The starting design is an antibody Fv set against arsenate reductase (glutathione/glutaredoxin) from Yarrowia. Its heavy-chain loops lie across a target helix, while its light-chain loops reach the end of that helix and the target's N-terminal segment.

Target: MMTTAISPTTLRTWMDGAKRVCVVDVRDDDYNQGGHIRGAVNFPSANFTKSFEDLVETSASAEAVVFHCQFSQVRGPQCARYYESKIKALDSFKGQEVCVLSGGFNSWYDEFACTKYIER

Starting design: VH: QVQLQQSGAELARPGASVKLSCKASGYTFTSYYINWVKQRTGQGLEWIGEIIISMDFAYYNEKFKGKATLTADKSSSTAYMQLSSLTSEDSAVYFCTRVLLDTSRNTYTLEYWGQGTLVTVSA VL: QAVVTQESALTTSPGETVTLTCRSSTGAVTIRHYPNWVQEKPDHLFTGLIGGTSTRVPGVPARFSGSLIGDKAALTITGAQTEDEAIYFCALVYSAEFVFGGGTKLTVL

This is the structural model for those sequences.
Amino acid sequence: MMTTAISPTTLRTWMDGAKRVCVVDVRDDDYNQGGHIRGAVNFPSANFTKSFEDLVETSASAEAVVFHCQFSQVRGPQCARYYESKIKALDSFKGQEVCVLSGGFNSWYDEFACTKYIER
Amino acid sequence: QVQLQQSGAELARPGASVKLSCKASGYTFTSYYINWVKQRTGQGLEWIGEIIISMDFAYYNEKFKGKATLTADKSSSTAYMQLSSLTSEDSAVYFCTRVLLDTSRNTYTLEYWGQGTLVTVSA
Amino acid sequence: QAVVTQESALTTSPGETVTLTCRSSTGAVTIRHYPNWVQEKPDHLFTGLIGGTSTRVPGVPARFSGSLIGDKAALTITGAQTEDEAIYFCALVYSAEFVFGGGTKLTVL
């Protein structure tokens, strides 16, 4: 039930496999600096609570929801915690993994720069 | 030099409400979580709830829903807990504690604790 | 309703190694319970020691270590000191909520 950190390698493996993954980029004005993770949706942390219902609709079919910001030290973990707490009572979300990408977009870029795993 | 300074003891009558404060210093208030814990004399600790400061969002132990209300004031770096409809069962020492979620280590840690606020409910 | 169980009391001597344990009524304690250890000294002085099984809170002396032993969480004090006399609480996370054990009174004679 608690938020789990996953590595860039683990997330890449999930993205290439059959697992239904929703990647949530919570960056604000810093969104898309250096690109974003392929297929990620942007729900800026500054308005995250107001956008939550839209995210619930977007993430409804996902087996895992992976949150990140630039470094995944503050914004990513807090948004993930909020999300996890709000979906706790939702039966249709039972079993959904709530994760944070360790090291955020910075670590993703370090590993996957110049690959198909970054979009602009 | 992380400090959580709690407000002074409260003496209240049944049916009243009290609002306890927890002033944080020595760190970035919005980057952490505040949890509240109850300790009755001769009994263990009960977790009351958590507030995510940056989002002004609280969630609660089912036992304390309707009893406790958690809020925070970012400008004064102060967390609050209001206890309503007091009974003798609410007589206890109440603590705030700073919680760190460290995703690189997969930890969720009750790090630093306030000194506690004694609440006494008597007729 | 999960119950977290600890020894009610343990006695040790200065310089000795002592291990406190923390058991869950729901089964084996795992890293997903995020075991925490908290020290209470007289006049309600609470100090976090360990979170996430084995991670020390900054400033906590190295003699305190956390681990999983069998199906329990454990706090080990290697080379106990007289100032370690205190009550030690374990806390485990269930469904995003902390549940505390009853506490272990450690006496250092």
């Amino acid at each position: 039930m608690m938020t789990t950190a996953i590595s860039p390698t683990t997330l890449r493996t999930w993205m290439d496999g059959a697992k239904r993954v929703c990647v949530v980029d919570v960056r604000d004005d810093d969104y898309n600096q250096g690109g974003h993770i392929r297929g990620a949706v942007n729900f800026p942390s500054a308005n995250f609570t107001k956008s939550f219902e839209d995210l619930v609709e977007t993430s409804a079919s996902a087996e895992a929801v992976v949150f990140h910001c630039q470094f995944s030290q503050v914004r990513g973990p807090q948004c993930a915690r909020y999300y996890e707490s709000k979906i706790k009572a939702l039966d249709s979300f039972k079993g959904q993994e709530v994760c944070v990408l360790s090291g955020g977009f910075n670590s993703w870029y370090d590993e996957f720069a110049c690959t198909k795993y970054i979009e602009r | 030099q992380v400090q959580l300074q709690q407000s002074g003891a409260e003496l209240a009558r049944p049916g009243a409400s009290v609002k306890l404060s927890c002033k944080a210093s020595g760190y970035t208030f919005t980057s952490y979580y505040i949890n509240w814990v109850k300790q009755r004399t001769g009994q263990g600790l009960e977790w009351i709830g958590e507030i995510i400061i940056s989002m002004d969002f609280a969630y609660y132990n089912e036992k304390f829903k309707g009893k406790a209300t958690l809020t925070a004031d970012k400008s004064s770096s102060t967390a609050y807990m209001q206890l309503s409809s007091l009974t003798s069962e609410d007589s206890a020492v109440y603590f705030c504690t700073r919680v760190l979620l460290d995703t690189s280590r997969n930890t969720y840690t009750l790090e630093y604790w306030g000194q506690g606020t004694l609440v006494t409910v008597s007729a | 309703q999960a119950v977290v169980t600890q020894e009610s009391a343990l006695t040790t001597s200065p310089g000795e190694t002592v291990t406190l344990t923390c058991r869950s009524s729901t089964g084996a304690v795992t890293i997903r319970h995020y075991p925490n250890w908290v020290q209470e000294k007289p006049d309600h002085l609470f100090t976090g020691l360990i979170g996430g099984t084995s991670t020390r809170v900054p400033g906590v002396p190295a003699r305190f270590s956390g681990s999983l032993i069998g199906d329990k969480a454990a706090l080990t004090i290697t080379g106990a000191q007289t100032e370690d006399e205190a009550i030690y609480f374990c806390a485990l996370v269930y469904s995003a909520e902390f549940v505390f054990g009853g506490g272990t009174k450690l006496t250092v004679l």

Binder residues carry H: or L: for the heavy or light chain and are numbered sequentially along each, not by an antibody scheme. Target residues have no prefix. All structures and binding changes here are computed, and none has been checked by experiment.

H:M55 rests against F48, T49, Q78, C79 and Y82, with H:I52 and H:F57 also covering Y82. Salt bridges join H:E50 to R81 and L:E97 to K88. Each step edits the working design, the best one so far.

Problem 1. In CDR-H1, H:S31 touches V74, and in CDR-H2, H:S54 hydrogen-bonds to Q78. What does H:S31T + H:S54L do?

Solution. The pair is predicted to be harmful and is dropped. Threonine still touches V74. Leucine lies against R75 and Q78 but cannot make the hydrogen bond, and H:M55 loses T49. The missing bond is a plausible cause, though neither edit is tested alone.

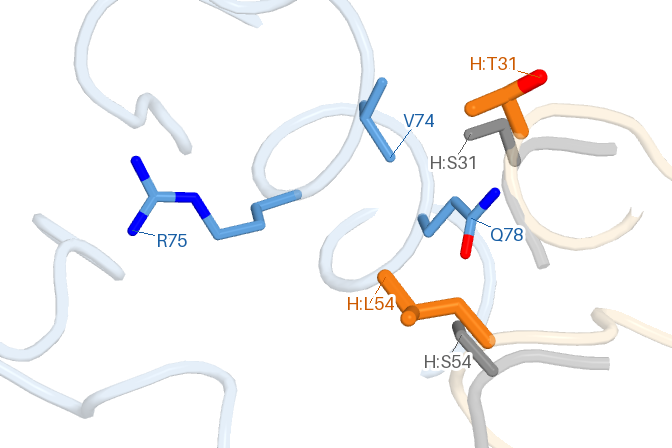
H:S54L + H:S31T near V74, R75 and Q78, with old side chains gray, new ones orange and target residues blue. Throughout, dashed lines are the polar contacts of just the one model drawn; a bond that most other predictions lack is treated as absent in the text.

Problem 2. H:S31 meets V74, and H:F57 covers Y82, S85 and K86. How does H:S31Y + H:F57Y fare?

Solution. It is predicted to be harmless but no improvement, so the working design stands. Both tyrosines keep the old partners, and H:Y59 gains K88. These sites seem to accept extra bulk without rewarding it.

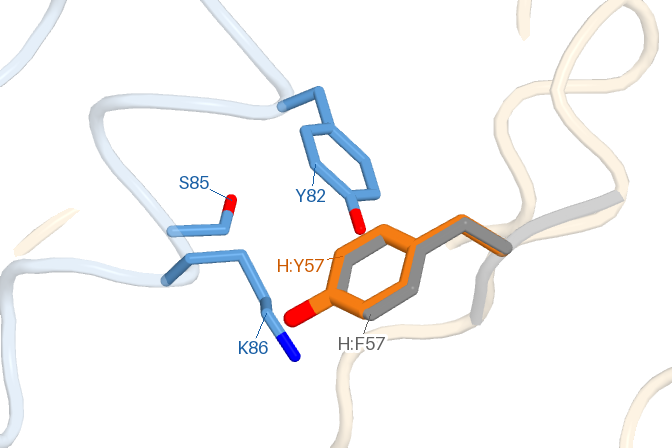
H:F57Y beside Y82, S85 and K86.

Problem 3. H:L101 in CDR-H3 touches P77, and L:A96 in CDR-L3 bonds to R81 through its backbone. What follows from H:L101F + L:A96G?

Solution. This is predicted to be very helpful, and both edits are kept. Phenylalanine spans T3, T4 and P77, while glycine only grazes M1 and M2. Nearby, H:T103 loses V100 but bonds to S102, H:N106 reaches A5, and H:Y108 bonds to the T3 backbone. The broad ring may bridge the helix and the N-terminal segment, although glycine's flexibility could contribute.

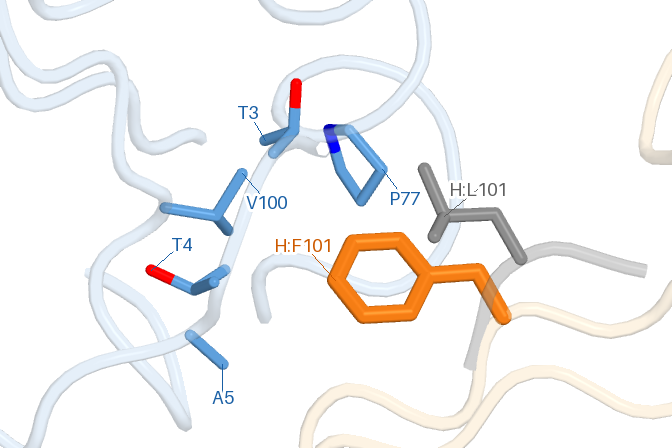
H:L101F among T3, T4, A5, P77 and V100.

Problem 4. H:Y33 leans on Q78, H:F101 on T3, T4 and P77, and the L:S95 backbone bonds to K88. What about H:Y33V + H:F101I + L:S95K?

Solution. Predicted to be harmful, the set is discarded. Valine and lysine hardly reach the target, and isoleucine touches P77 and R81 but neither threonine. Replacing two rings with smaller, branched side chains probably thins the packing.

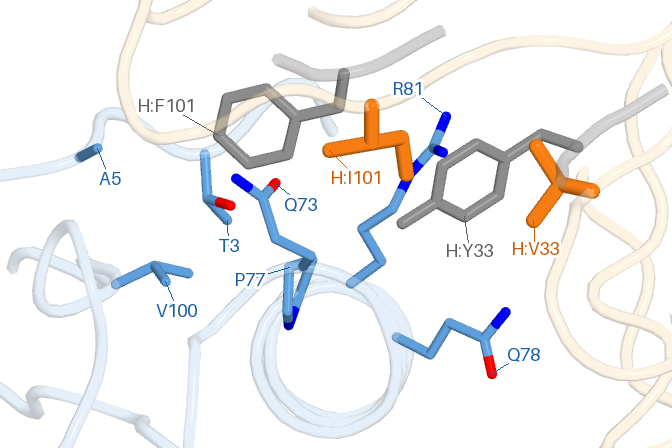
H:F101I + H:Y33V with T3, P77, Q78 and R81.

Problem 5. L:S95 holds K88 through its backbone. Does L:S95I matter?

Solution. The edit is predicted to be harmless, and serine stays. Isoleucine keeps the bond and adds packing against K88, while L:Y34 loses M2. A backbone bond needs no particular side chain, which may explain the tolerance.

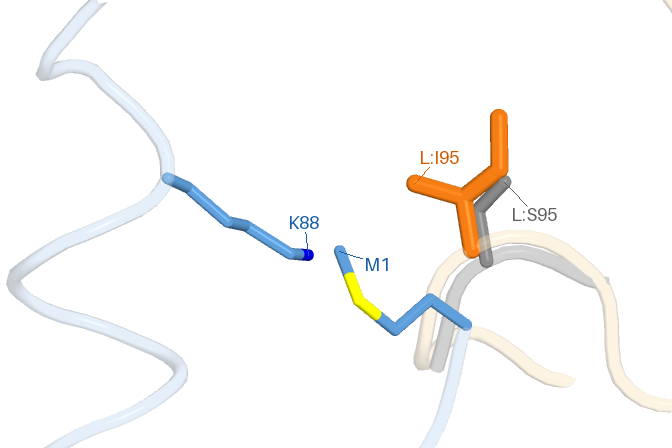
L:S95I near M1 and K88.

Problem 6. H:S31 touches V74, H:Y59 in CDR-H2 hydrogen-bonds to R81, and L:S95 bonds to K88. What comes of H:S31D + H:Y59Q + L:S95D?

Solution. The trio is predicted to be helpful and joins the working design. H:D31 keeps V74 and adds a backbone bond to Q78, while H:Q59 and L:D95 only brush the target in this model. Added negative charge may suit a surface bearing R75, R81 and K88, but the contacts explain little, and no single edit can take the credit.

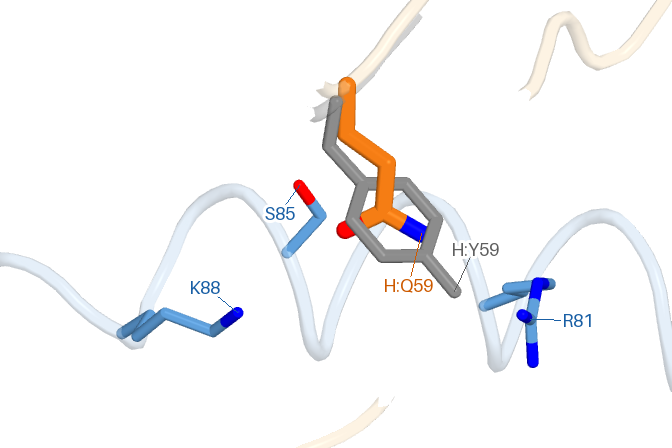
H:Y59Q beside R81, S85 and K88.

Problem 7. H:Y32 grazes Q78, H:Y33 covers Q78 and R81, and H:Y108 in CDR-H3 touches M2 and bonds to the T3 backbone. What happens with H:Y32S + H:Y33Q + H:Y108R?

Solution. The changes are predicted to be harmless, and none is adopted. Serine and glutamine make only faint contact, but arginine takes over both roles of H:Y108. New hydrogen bonds from H:N106, L:Y34 and L:G96 may offset the lost packing.

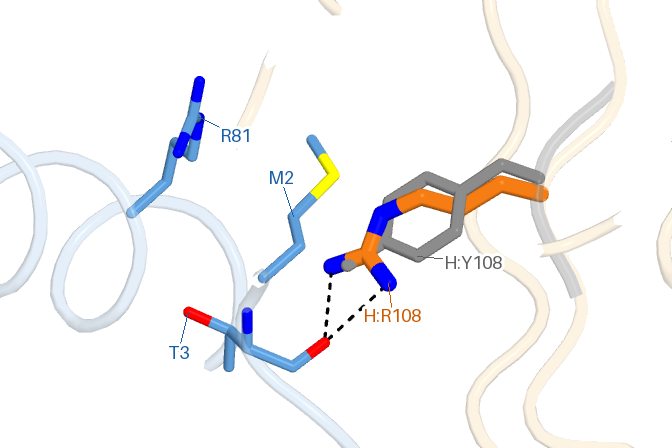
H:Y108R with M2, T3 and R81.

Problem 8. H:T103 bonds to the S72 backbone and, through its own backbone, to S102. What is the effect of H:T103S?

Solution. Serine is predicted to be harmless, leaving the working design as it is. Both bonds survive, suggesting that threonine's methyl group is dispensable.

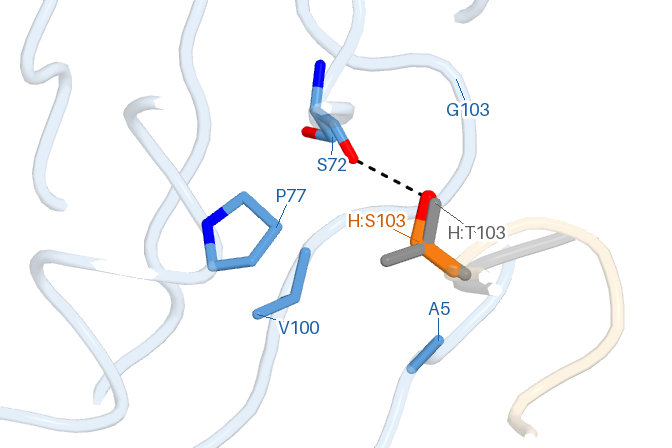
H:T103S among A5, S72, P77 and V100.

Problem 9. H:Y32 lies at the edge of Q78. How does H:Y32F turn out?

Solution. It is predicted to be harmless and is not retained. The ring still scarcely meets Q78, so the hydroxyl probably contributes little.

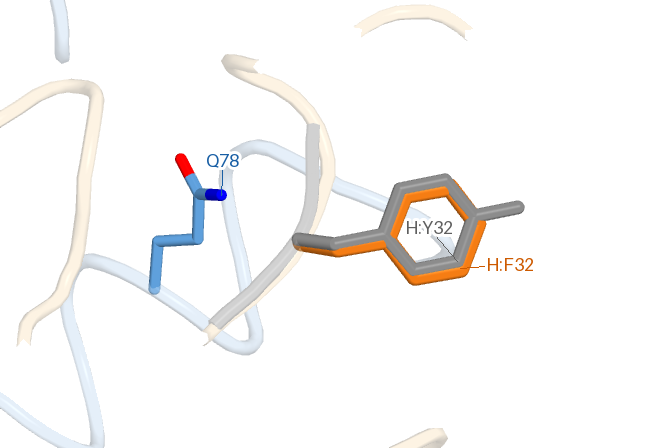
H:Y32F near Q78.

Problem 10. Its neighbor H:Y33 presses against Q78 and R81. What does H:Y33F do?

Solution. This edit is predicted to be helpful and is carried forward. The ring keeps both partners, and H:F101 gains A5. Burying a hydroxyl without a good partner costs energy, so removing it may let the loops settle better.

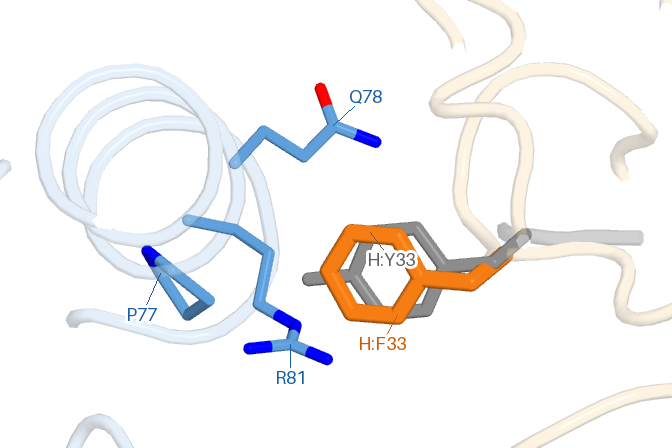
H:Y33F beside P77, Q78 and R81.

Problem 11. H:Y108 touches M2 and bonds to the T3 backbone. Does H:Y108N change things?

Solution. The swap is predicted to be harmless, and tyrosine remains. Asparagine keeps M2 and bonds to R81, while L:Y34 picks up the T3 backbone. This site apparently accommodates polar side chains of quite different sizes.

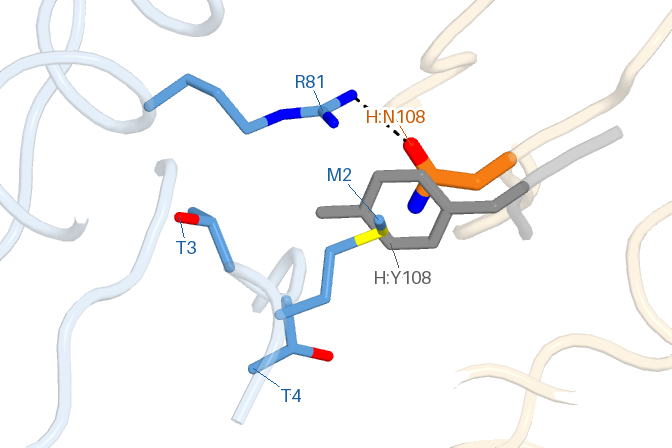
H:Y108N with M2, T3, T4 and R81.

Problem 12. H:S104 in CDR-H3 just reaches S102. What about H:S104Y?

Solution. Tyrosine is predicted to be harmless but is not kept. It lies against G103, a contact perhaps too peripheral to count.

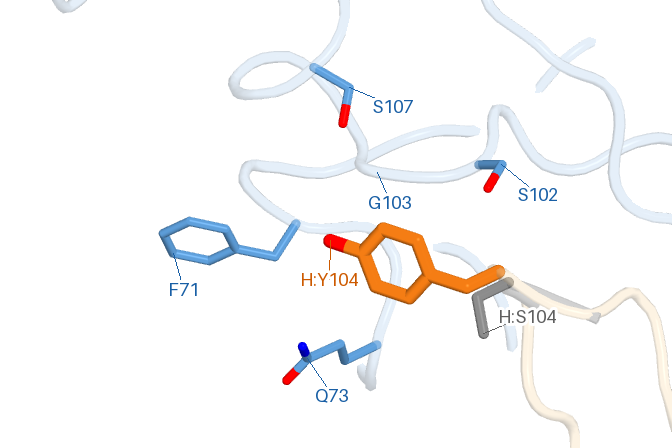
H:S104Y near F71, Q73, S102 and G103.

Problem 13. H:F101 spans T3, T4, A5 and P77, and the L:G96 backbone bonds to M1 and R81. How does H:F101L + L:G96E fare?

Solution. The pair is predicted to be harmful and is set aside. Glutamate forms salt bridges with R81 and K88 and bonds to S85, but sits near the like-charged E84. Leucine keeps only P77, and H:T103 loses both hydrogen bonds. The CDR-H3 losses, perhaps with that repulsion, seem to outweigh the new bridges.

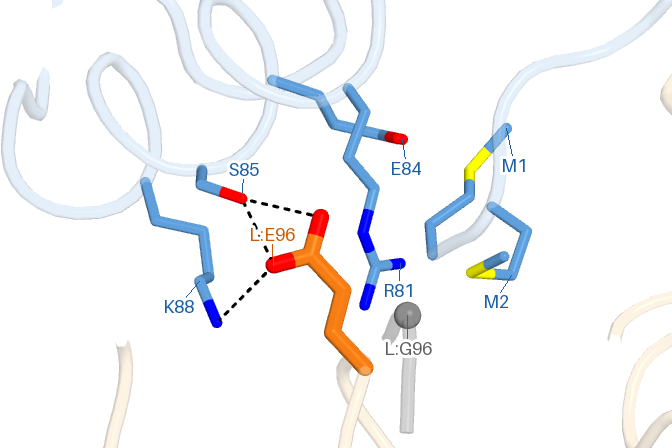
L:G96E among M1, R81, E84, S85 and K88.

Problem 14. H:F33 covers Q78 and R81, H:F101 links T3, T4 and A5 with P77, and L:R32 in CDR-L1 touches T4. What follows from H:F33Y + H:F101L + L:R32E?

Solution. This is predicted to be very harmful, so the working design stands. Tyrosine keeps only R81, leucine and glutamate have no lasting contact, and H:N106 loses its packing against T4 and A5. Both chains probably loosen their hold on the N-terminal segment at once.

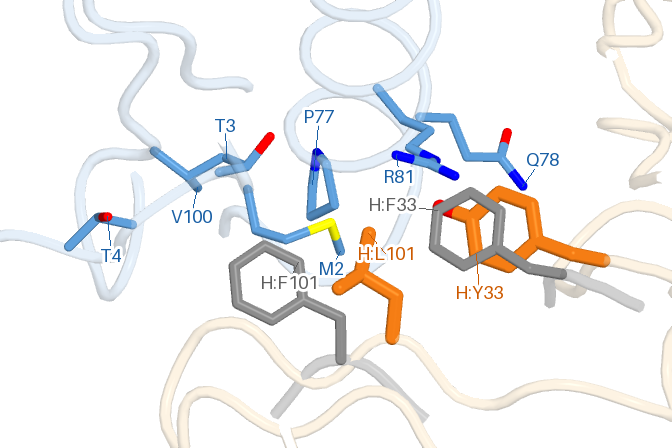
H:F101L + H:F33Y with T3, T4, P77, Q78 and R81.

Problem 15. H:Q59 now bonds to S85 and K88, and H:F101 touches T3, T4, A5 and P77. H:N106 lies against T4 and A5 and bonds to the A5 backbone. What comes of H:Q59Y + H:F101L + H:N106D?

Solution. The combination is predicted to be harmful and is dropped. Tyrosine still engages S85 and K88, but leucine keeps only T3 and P77, and aspartate merely touches A5. Aspartate lacks asparagine's hydrogen-bond donor, which may compound the loss of the ring.

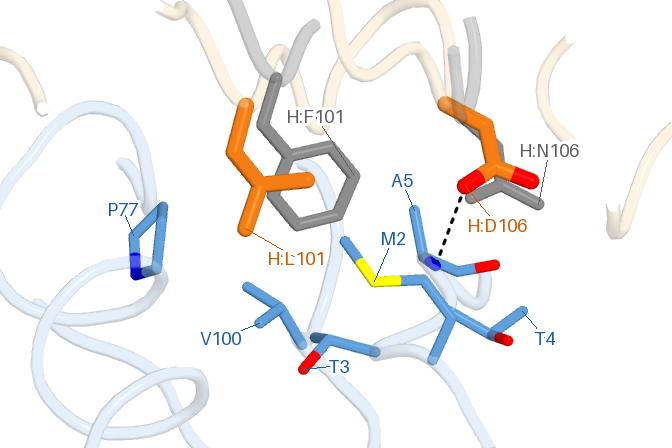
H:F101L + H:N106D beside T3, T4, A5 and P77.

Problem 16. H:F101 has those same partners, H:T103 bonds to S72 and S102, and L:D95 now bonds to M1 and K88. What happens with H:F101V + H:T103N + L:D95N?

Solution. Predicted to be very harmful, these edits are rejected. Valine hardly reaches P77, H:N103 trades both bonds for contact with V100, and L:N95 keeps only K88. H:N106 and H:Y108 also lose contacts, suggesting that much of CDR-H3 is unseated.

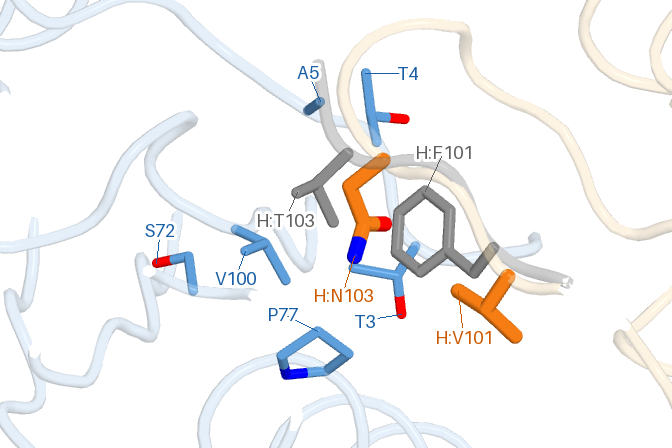
H:T103N + H:F101V among T3, T4, A5, S72, P77 and V100.

Problem 17. H:Y32 skims Q78, H:N106 holds T4 and A5, and L:D95 bonds to M1 and K88. What does H:Y32F + H:N106P + L:D95S do?

Solution. The set is predicted to be harmful and is not adopted. Proline finds no stable contact, serine loses M1, and H:F101 gives up T4 and A5 while gaining R81. Since H:Y32F alone is neutral, the other edits are likelier causes. Proline cannot donate a hydrogen bond and may reshape the loop.

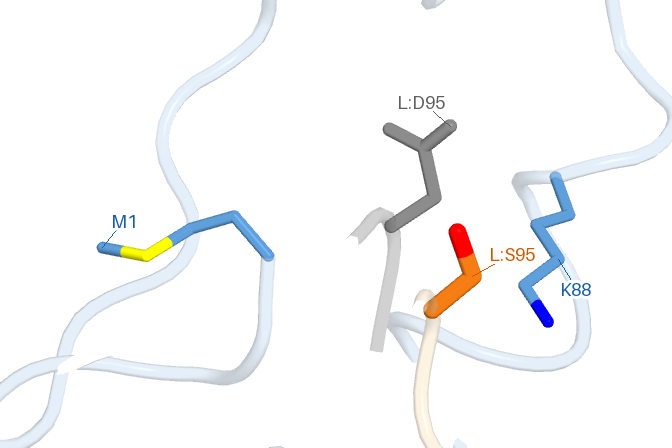
L:D95S near M1 and K88.

The best design is the one from step 10, carrying H:S31D + H:Y33F + H:Y59Q + H:L101F + L:S95D + L:A96G. It is predicted to bind far better than the start, with a confidently modelled interface.

Final design: VH: QVQLQQSGAELARPGASVKLSCKASGYTFTDYFINWVKQRTGQGLEWIGEIIISMDFAQYNEKFKGKATLTADKSSSTAYMQLSSLTSEDSAVYFCTRVLFDTSRNTYTLEYWGQGTLVTVSA VL: QAVVTQESALTTSPGETVTLTCRSSTGAVTIRHYPNWVQEKPDHLFTGLIGGTSTRVPGVPARFSGSLIGDKAALTITGAQTEDEAIYFCALVYDGEFVFGGGTKLTVL

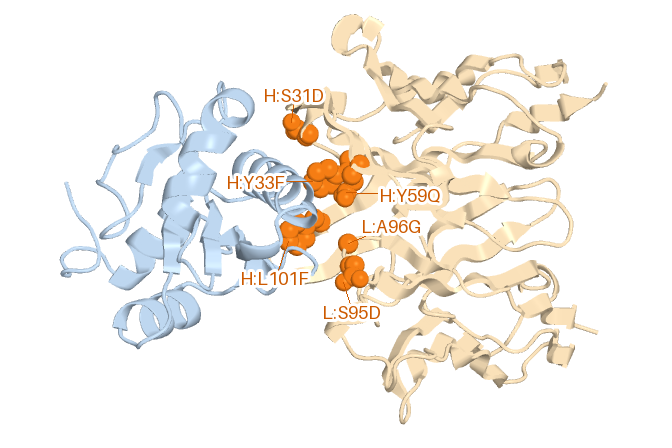
The final complex, with the target pale blue, the binder pale orange and side chains that differ from the start as orange spheres.

The predictions favor a binder that holds the helix and the N-terminal segment together. The most consistent preference is phenylalanine at H:101, between P77 and T3, T4 and A5. Every step that replaces it with an aliphatic side chain fares worse, though always alongside other edits. Around it, the favored design has a small hydroxyl side chain at H:103 and asparagine at H:106.

On the helix, phenylalanine over tyrosine at H:33 is the only gain traced to one edit. Aspartates at H:31 and L:95 with glutamine at H:59 are favored as a group, as is glycine at L:96 together with H:F101. The hydrophobic cover of Y82 by H:I52, H:M55 and an aromatic H:57 persists from start to final design, as do the salt bridges from H:E50 and L:E97, though of these only H:57 is varied.

Positions H:32, H:104 and H:108 tolerate the changes tried without predicted gain. The predictions discourage combinations that shrink H:101, remove hydrogen bonds at H:54, H:103 or H:106, or put glutamate at L:32 or L:96, even when new salt bridges appear.